The target is the molybdopterin synthase sulfur carrier subunit from a Schekmanbacteria bacterium. Its site combines a hydrophobic patch, formed by strands and loops, with a rim of charged side chains.

Target sequence: MTLKILYFAAIREKLGKKSEEITAREGETVGDLMKRLSEKYEIVAQMEKTLMVAVNKEYRDNSYLLKDGDEVALIPPVSGGQ

The starting design, a 76-residue minibinder that meets the site with two helices: MTLEERIAIERERKINVAFDHLAKLMNLQKEALQARRAGDTKKAARVSAKARVQREKYDAATKDYDDFEEEVDKLQ

Predicted complex (target, then binder):
């Protein structure tokens, strides 16, 4: 299945890209995806415990099962939100 | 300042506005989920109403950004 990853703030700036399409295995969760992205990108690994993840504009925790075509946004902390 | 520089500054401003709304929306949705898990249905409903308003702001900001990029494309 194919996912669209959206990057914002410090992650977007560090990676130099707004988005990325990636291939994911059937049965992959948000937690599994975050692990793969952390292995691929140091900035994601550094922020792993403070990032929020939105799937199709909805907050999801690590147990959420991803579906084909899901839009996954990585939301680093903002100044007002710590 | 060049037109290209003006466009880049405005693009960054619009992206940051949209991101701020998205982050606020996510915090509200997380709070609503936590309230539902705790059985606090009154708080969950109140926070969910705030999240719906915040979603409208995020949707408006993303439309504003998309409209901006469409206008920029016409300049090329």
């Amino acid at each position: 299945m194919t996912l669209k990853i959206l990057y914002f703030a410090a992650i977007r700036e560090k990676l130099g890209k707004k988005s990325e399409e990636i291939t994911a295995r059937e049965g992959e969760t948000v937690g599994d995806l975050m692990k793969r992205l952390s292995e691929k990108y140091e900035i994601v690994a550094q922020m792993e415990k403070t990032l929020m993840v939105a799937v199709n504009k909805e907050y999801r925790d690590n147990s959420y099962l991803l579906k084909d075509g899901d839009e996954v946004a990585l939301i680093p902390p903002v100044s007002g939100g710590q | 300042m060049t037109l290209e520089e003006r466009i880049a500054i405005e693009r960054e401003r619009k992206i940051n506005v949209a991101f701020d709304h998205l982050a606020k929306l996510m915090n509200l949705q997380k709070e609503a989920l936590q309230a539902r898990r705790a059985g606090d249905t009154k708080k969950a409903a109140r926070v969910s109403a705030k999240a719906r308003v915040q979603r409208e702001k995020y949707d408006a900001a993303t439309k504003d950004y998309d409209d901006f990029e469409e206008e920029v494309d016409k300049l090329q």

All structures and changes in binding described here are computed predictions, not measurements. Substitutions always refer to the binder.

## Step 1: p.Met26Asn

Met26, in binder helix 1, lies against target Met52, Ala54, Glu58, Tyr59 and Ile75. Replacing it with asparagine is predicted to diminish binding. No reliable pose emerges, probably because a short polar side chain cannot cover this largely nonpolar surface.

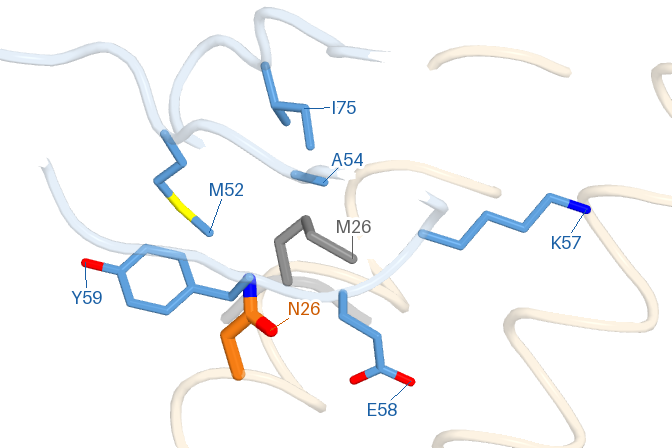
p.Met26Asn, with the old side chain in gray, the new in orange, and target residues including Met52, Tyr59 and Ile75 in blue. Dashes in these pictures mark polar contacts in a single prediction; a bond that most other predictions lack is treated as absent in the text.

## Step 2: p.Ile15Gln

Ile15 in helix 1 rests on target Arg12. Glutamine leaves predicted binding about level and is not kept. It only grazes target Arg12 and Lys18, while binder Glu12 loses its salt bridge to Arg12 and binder Phe19 leaves target Val78. These contacts appear dispensable here.

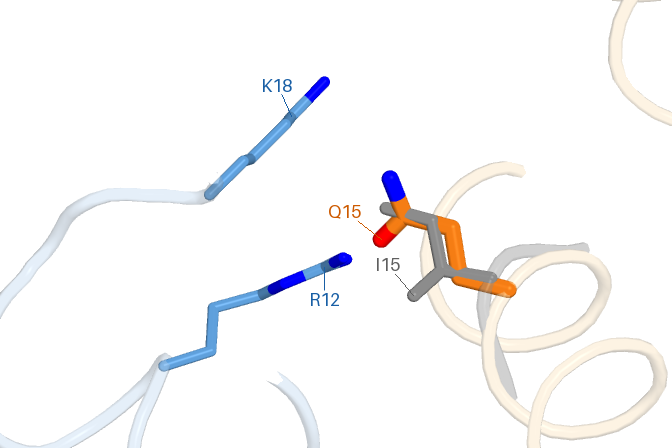
p.Ile15Gln beside target Arg12 and Lys18.

## Step 3: p.Phe19Leu and p.Tyr65Gln

Phe19 in helix 1 covers target Phe8, Ala9, Ile75, Pro76 and Val78, and Tyr65 in helix 2 hydrogen-bonds to target Lys18. The double substitution comes out behind in the prediction, with no dependable pose. Losing the ring over the hydrophobic patch is a plausible cause, but the two effects cannot be separated.

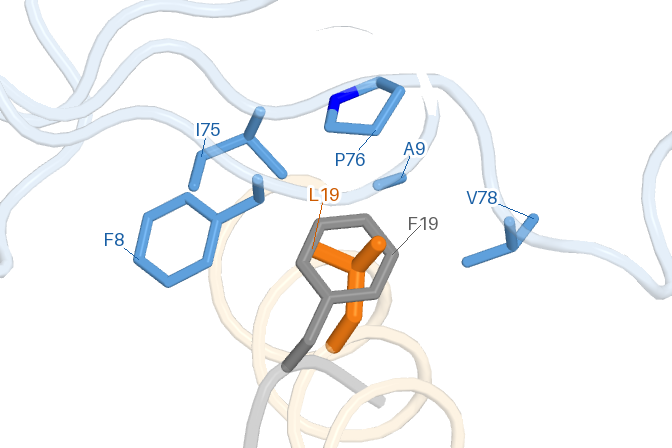
p.Phe19Leu among target Phe8, Ala9, Ile75, Pro76 and Val78.

## Step 4: p.Lys30Glu

Lys30 in helix 1 leans on target Tyr59. Glutamate is predicted to diminish binding sharply, and the binder's placement becomes uncertain. The shorter side chain may fit the ring poorly, and acidic target residues such as Glu58 may repel it.

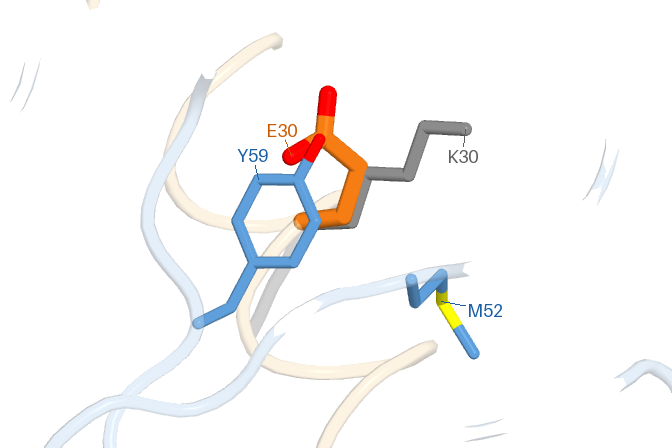
p.Lys30Glu, laid onto the earlier design's pose, with target Met52 and Tyr59.

## Step 5: p.Leu22Ile

Leu22 in helix 1 contacts target Phe8 and Ile75. Isoleucine comes out ahead in the prediction and enters the working design. It keeps both partners, while binder Tyr65 settles against target Lys18 and binder Phe19 loses target Ile75. The differently branched shape may fit better, though the contacts do not show why.

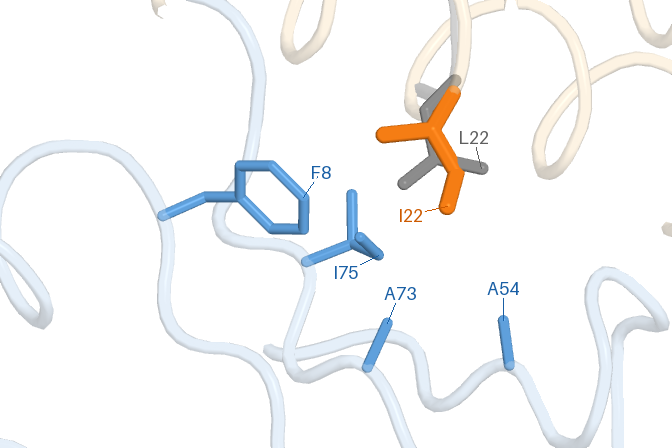
p.Leu22Ile with target Phe8, Ala54, Ala73 and Ile75.

## Step 6: p.Tyr65Glu

Binder Tyr65 now lies against target Lys18. Glutamate is predicted to boost binding and is carried forward. It forms a salt bridge with that lysine, suggesting that an opposite charge suits this edge better than a neutral ring.

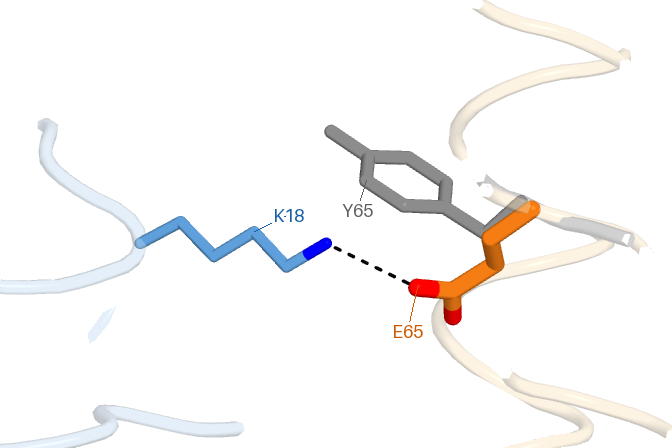
p.Tyr65Glu next to target Lys18.

## Step 7: p.Ile15Val

Binder Ile15, still resting on target Arg12, is shortened by one carbon. The prediction is essentially unchanged, so isoleucine stays. Valine makes the same contact, implying that the extra carbon adds little.

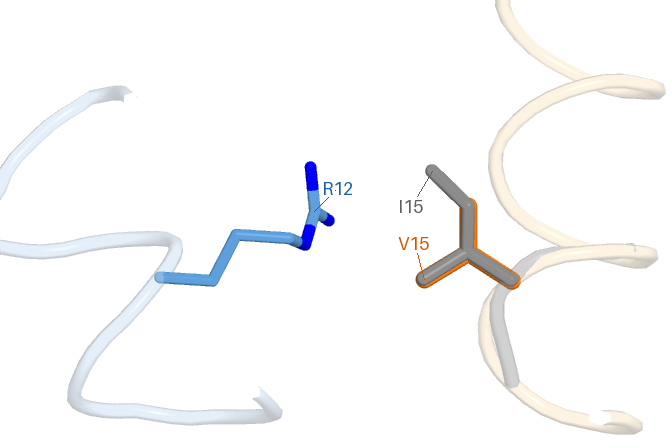
p.Ile15Val beside target Arg12.

## Step 8: p.Ile22Phe and p.Met26Tyr

Binder Ile22 touches target Phe8 and Ile75, while binder Met26 spans target Met52, Ala54, Lys57, Glu58 and Tyr59. With rings at both positions, the design comes out far behind in the prediction. It has no trustworthy pose, perhaps through crowding, though neither substitution can be blamed alone.

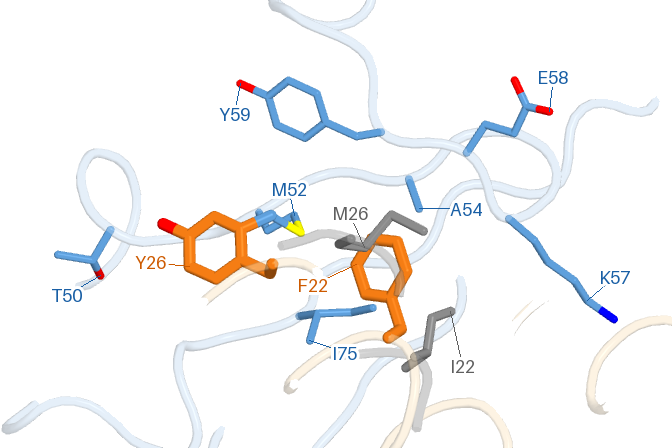
p.Met26Tyr and p.Ile22Phe with target residues including Met52, Ala54, Tyr59 and Ile75.

## Step 9: p.Gln29Arg

Gln29 in helix 1 hydrogen-bonds to the target backbone at Lys57 and Tyr59, and also to Glu58, against which it sits. Arginine is predicted to diminish binding greatly, leaving the pose unresolved. An amide both donates and accepts hydrogen bonds, a pattern that the longer, donor-only arginine side chain probably cannot reproduce.

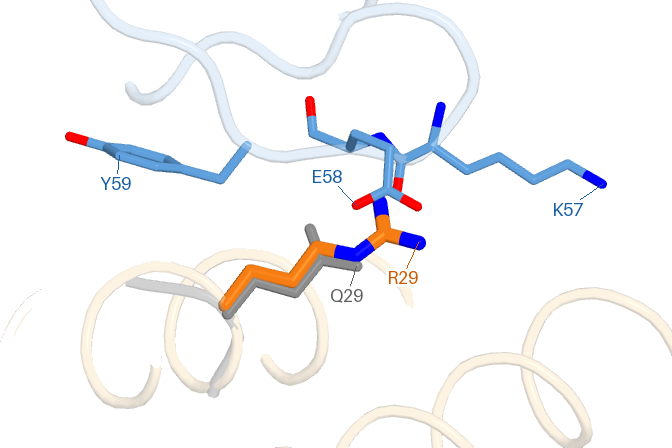
p.Gln29Arg, laid onto the earlier design's pose, with target Lys57, Glu58 and Tyr59.

## Step 10: p.Ala23Ile

Ala23 in helix 1 only brushes target Met52, Ile75 and Val78. The prediction puts isoleucine far behind. It reaches Val78 and binder Met26 regains Ile75, but binder Glu12 loses its salt bridge to target Arg12 and its proximity to like-charged Glu13. The added bulk may shift the helix out of its close fit.

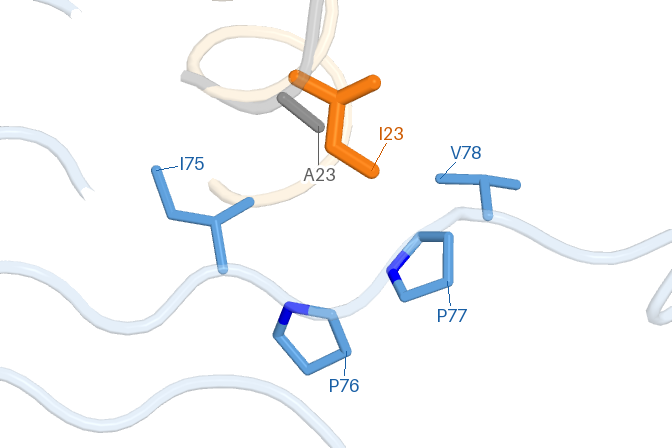
p.Ala23Ile near target Ile75, Pro76, Pro77 and Val78.

## Step 11: p.Tyr58Leu

Tyr58 in helix 2 lies alongside target Lys57. Predicted binding diminishes steeply with leucine, and no convincing pose is found. A broad aromatic face may support the lysine's hydrocarbon chain in a way leucine cannot.

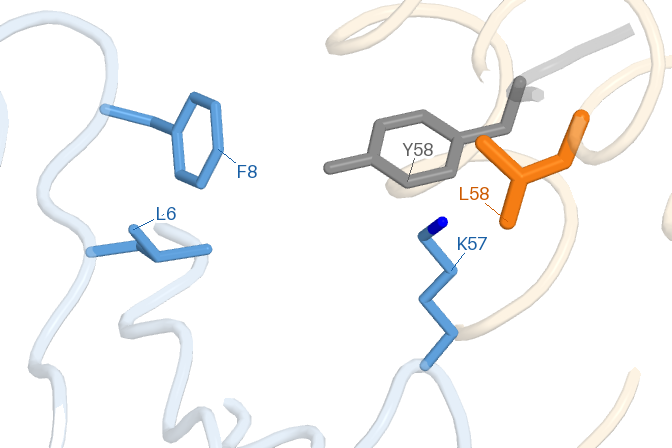
p.Tyr58Leu with target Leu6, Phe8 and Lys57.

## Step 12: p.Asn27Ile

Asn27 in helix 1 contacts target Met52. Isoleucine comes out roughly even in the prediction and is not adopted. It merely skims Met52, while binder Arg55 exchanges its backbone hydrogen bond with target Lys57 for a close approach of their positive charges. Extra hydrophobicity seems to bring no net benefit.

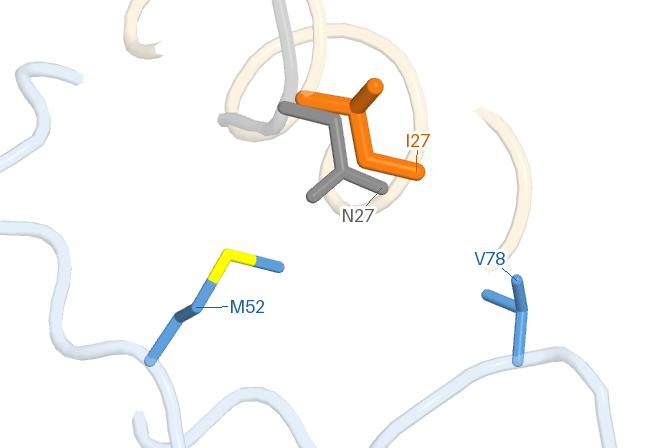
p.Asn27Ile near target Met52 and Val78.

## Step 13: p.Ile22Ala

Binder Ile22, seated against target Phe8 and Ile75, is trimmed to alanine. This is predicted to diminish binding severely. Only a faint contact with Ile75 remains, so hydrophobic space is probably left unfilled.

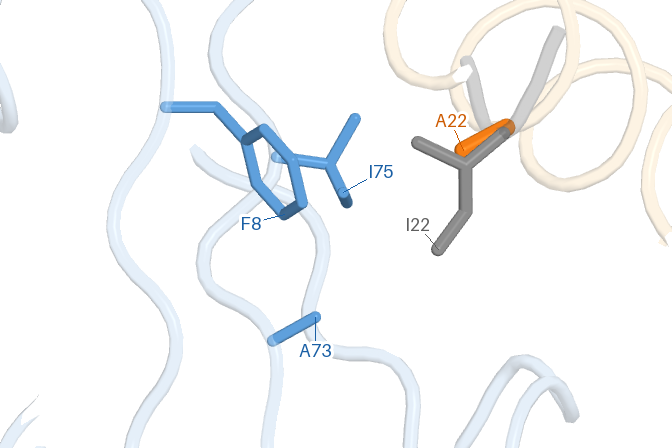
p.Ile22Ala with target Phe8, Ala73 and Ile75.

## Step 14: p.Glu65Arg

Binder Glu65 forms a salt bridge with target Lys18. Reversing its charge puts the design behind in the prediction. Arginine finds no stable partner on the target, consistent with the lysine favoring a negative neighbor.

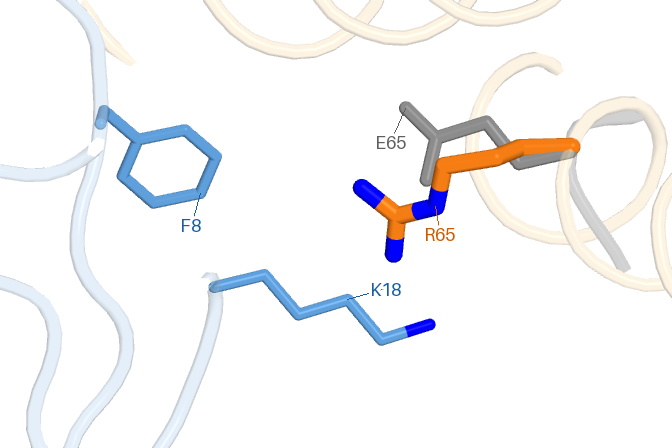
p.Glu65Arg with target Phe8 and Lys18.

## Step 15: p.Ile15Gln and p.Phe19Tyr

Binder Ile15 rests on target Arg12, and binder Phe19 covers target Phe8, Ala9, Pro76 and Val78. Together the substitutions are predicted to boost binding, and both join the working design.

Gln15 lies against Arg12 and hydrogen-bonds to it. Tyr19 keeps the ring's contacts and adds hydrogen bonds to the target backbone at Pro76 and Pro77, while both it and binder Met26 regain target Ile75. Since glutamine alone is neutral in step 2, the new hydroxyl is the likelier contributor, but that comparison uses an earlier design and tyrosine is not tested alone.

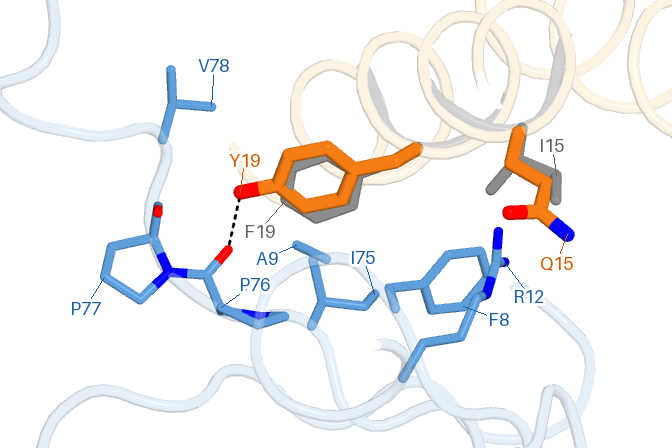
p.Phe19Tyr and p.Ile15Gln with target residues including Phe8, Arg12, Pro76 and Pro77.

## Step 16: p.Gln29Arg

In the updated working design, Gln29 still hydrogen-bonds to target Glu58 and the backbone of Lys57 and Tyr59. Arginine again comes out far behind in the prediction. It gains a salt bridge to Glu58 and keeps the Lys57 bond, but loses the Tyr59 bond. Binder Arg55 also loses its links to Lys57 and Glu58, and binder Tyr19 leaves target Ile75. The new arginine appears to displace an existing polar network.

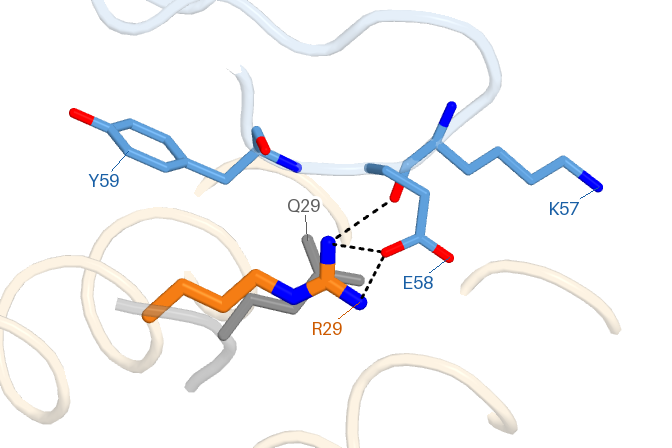
p.Gln29Arg with target Lys57, Glu58 and Tyr59.

## The final design

The best design is that of step 15, which carries p.Ile15Gln, p.Phe19Tyr, p.Leu22Ile and p.Tyr65Glu. It comes out far ahead of the start in the prediction, with a confidently modelled interface.

Final sequence: MTLEERIAIERERKQNVAYDHIAKLMNLQKEALQARRAGDTKKAARVSAKARVQREKYDAATKDEDDFEEEVDKLQ

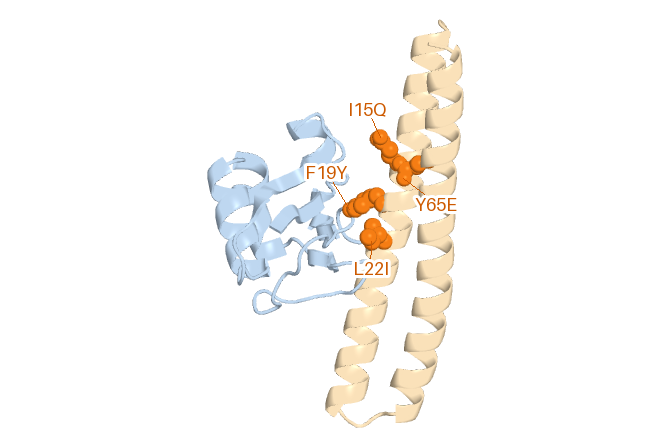
The whole final complex, with the target in pale blue, the binder in pale orange and side chains that differ from the start as orange spheres.

## What the target wants from a binder

The predictions favor a closely fitted hydrophobic face on helix 1. Position 19 suits an aromatic ring over target Phe8 and Pro76, probably best as a tyrosine that can bond to the backbone. Position 22 suits isoleucine against target Phe8 and Ile75, and position 26 a flexible methionine. Position 23 fares better as alanine than as isoleucine, whereas positions 15 and 27 tolerate the alternatives tried.

At the rim, the predictions favor binder Gln29 bonded to the target's Lys57–Tyr59 loop, flanked by binder Lys30 and Tyr58. Binder Arg55 and Asp59 add salt bridges there, though neither is varied. Glutamate is preferred at position 65, although its salt bridge to target Lys18 is not among the final model's contacts.

The predictions argue against shrinking position 22, placing a short polar residue at 26, putting rings at both, or adding bulk at 23. They also disfavor an acid at 30, leucine at 58, and arginine at 65 or 29, even when the latter gains a salt bridge.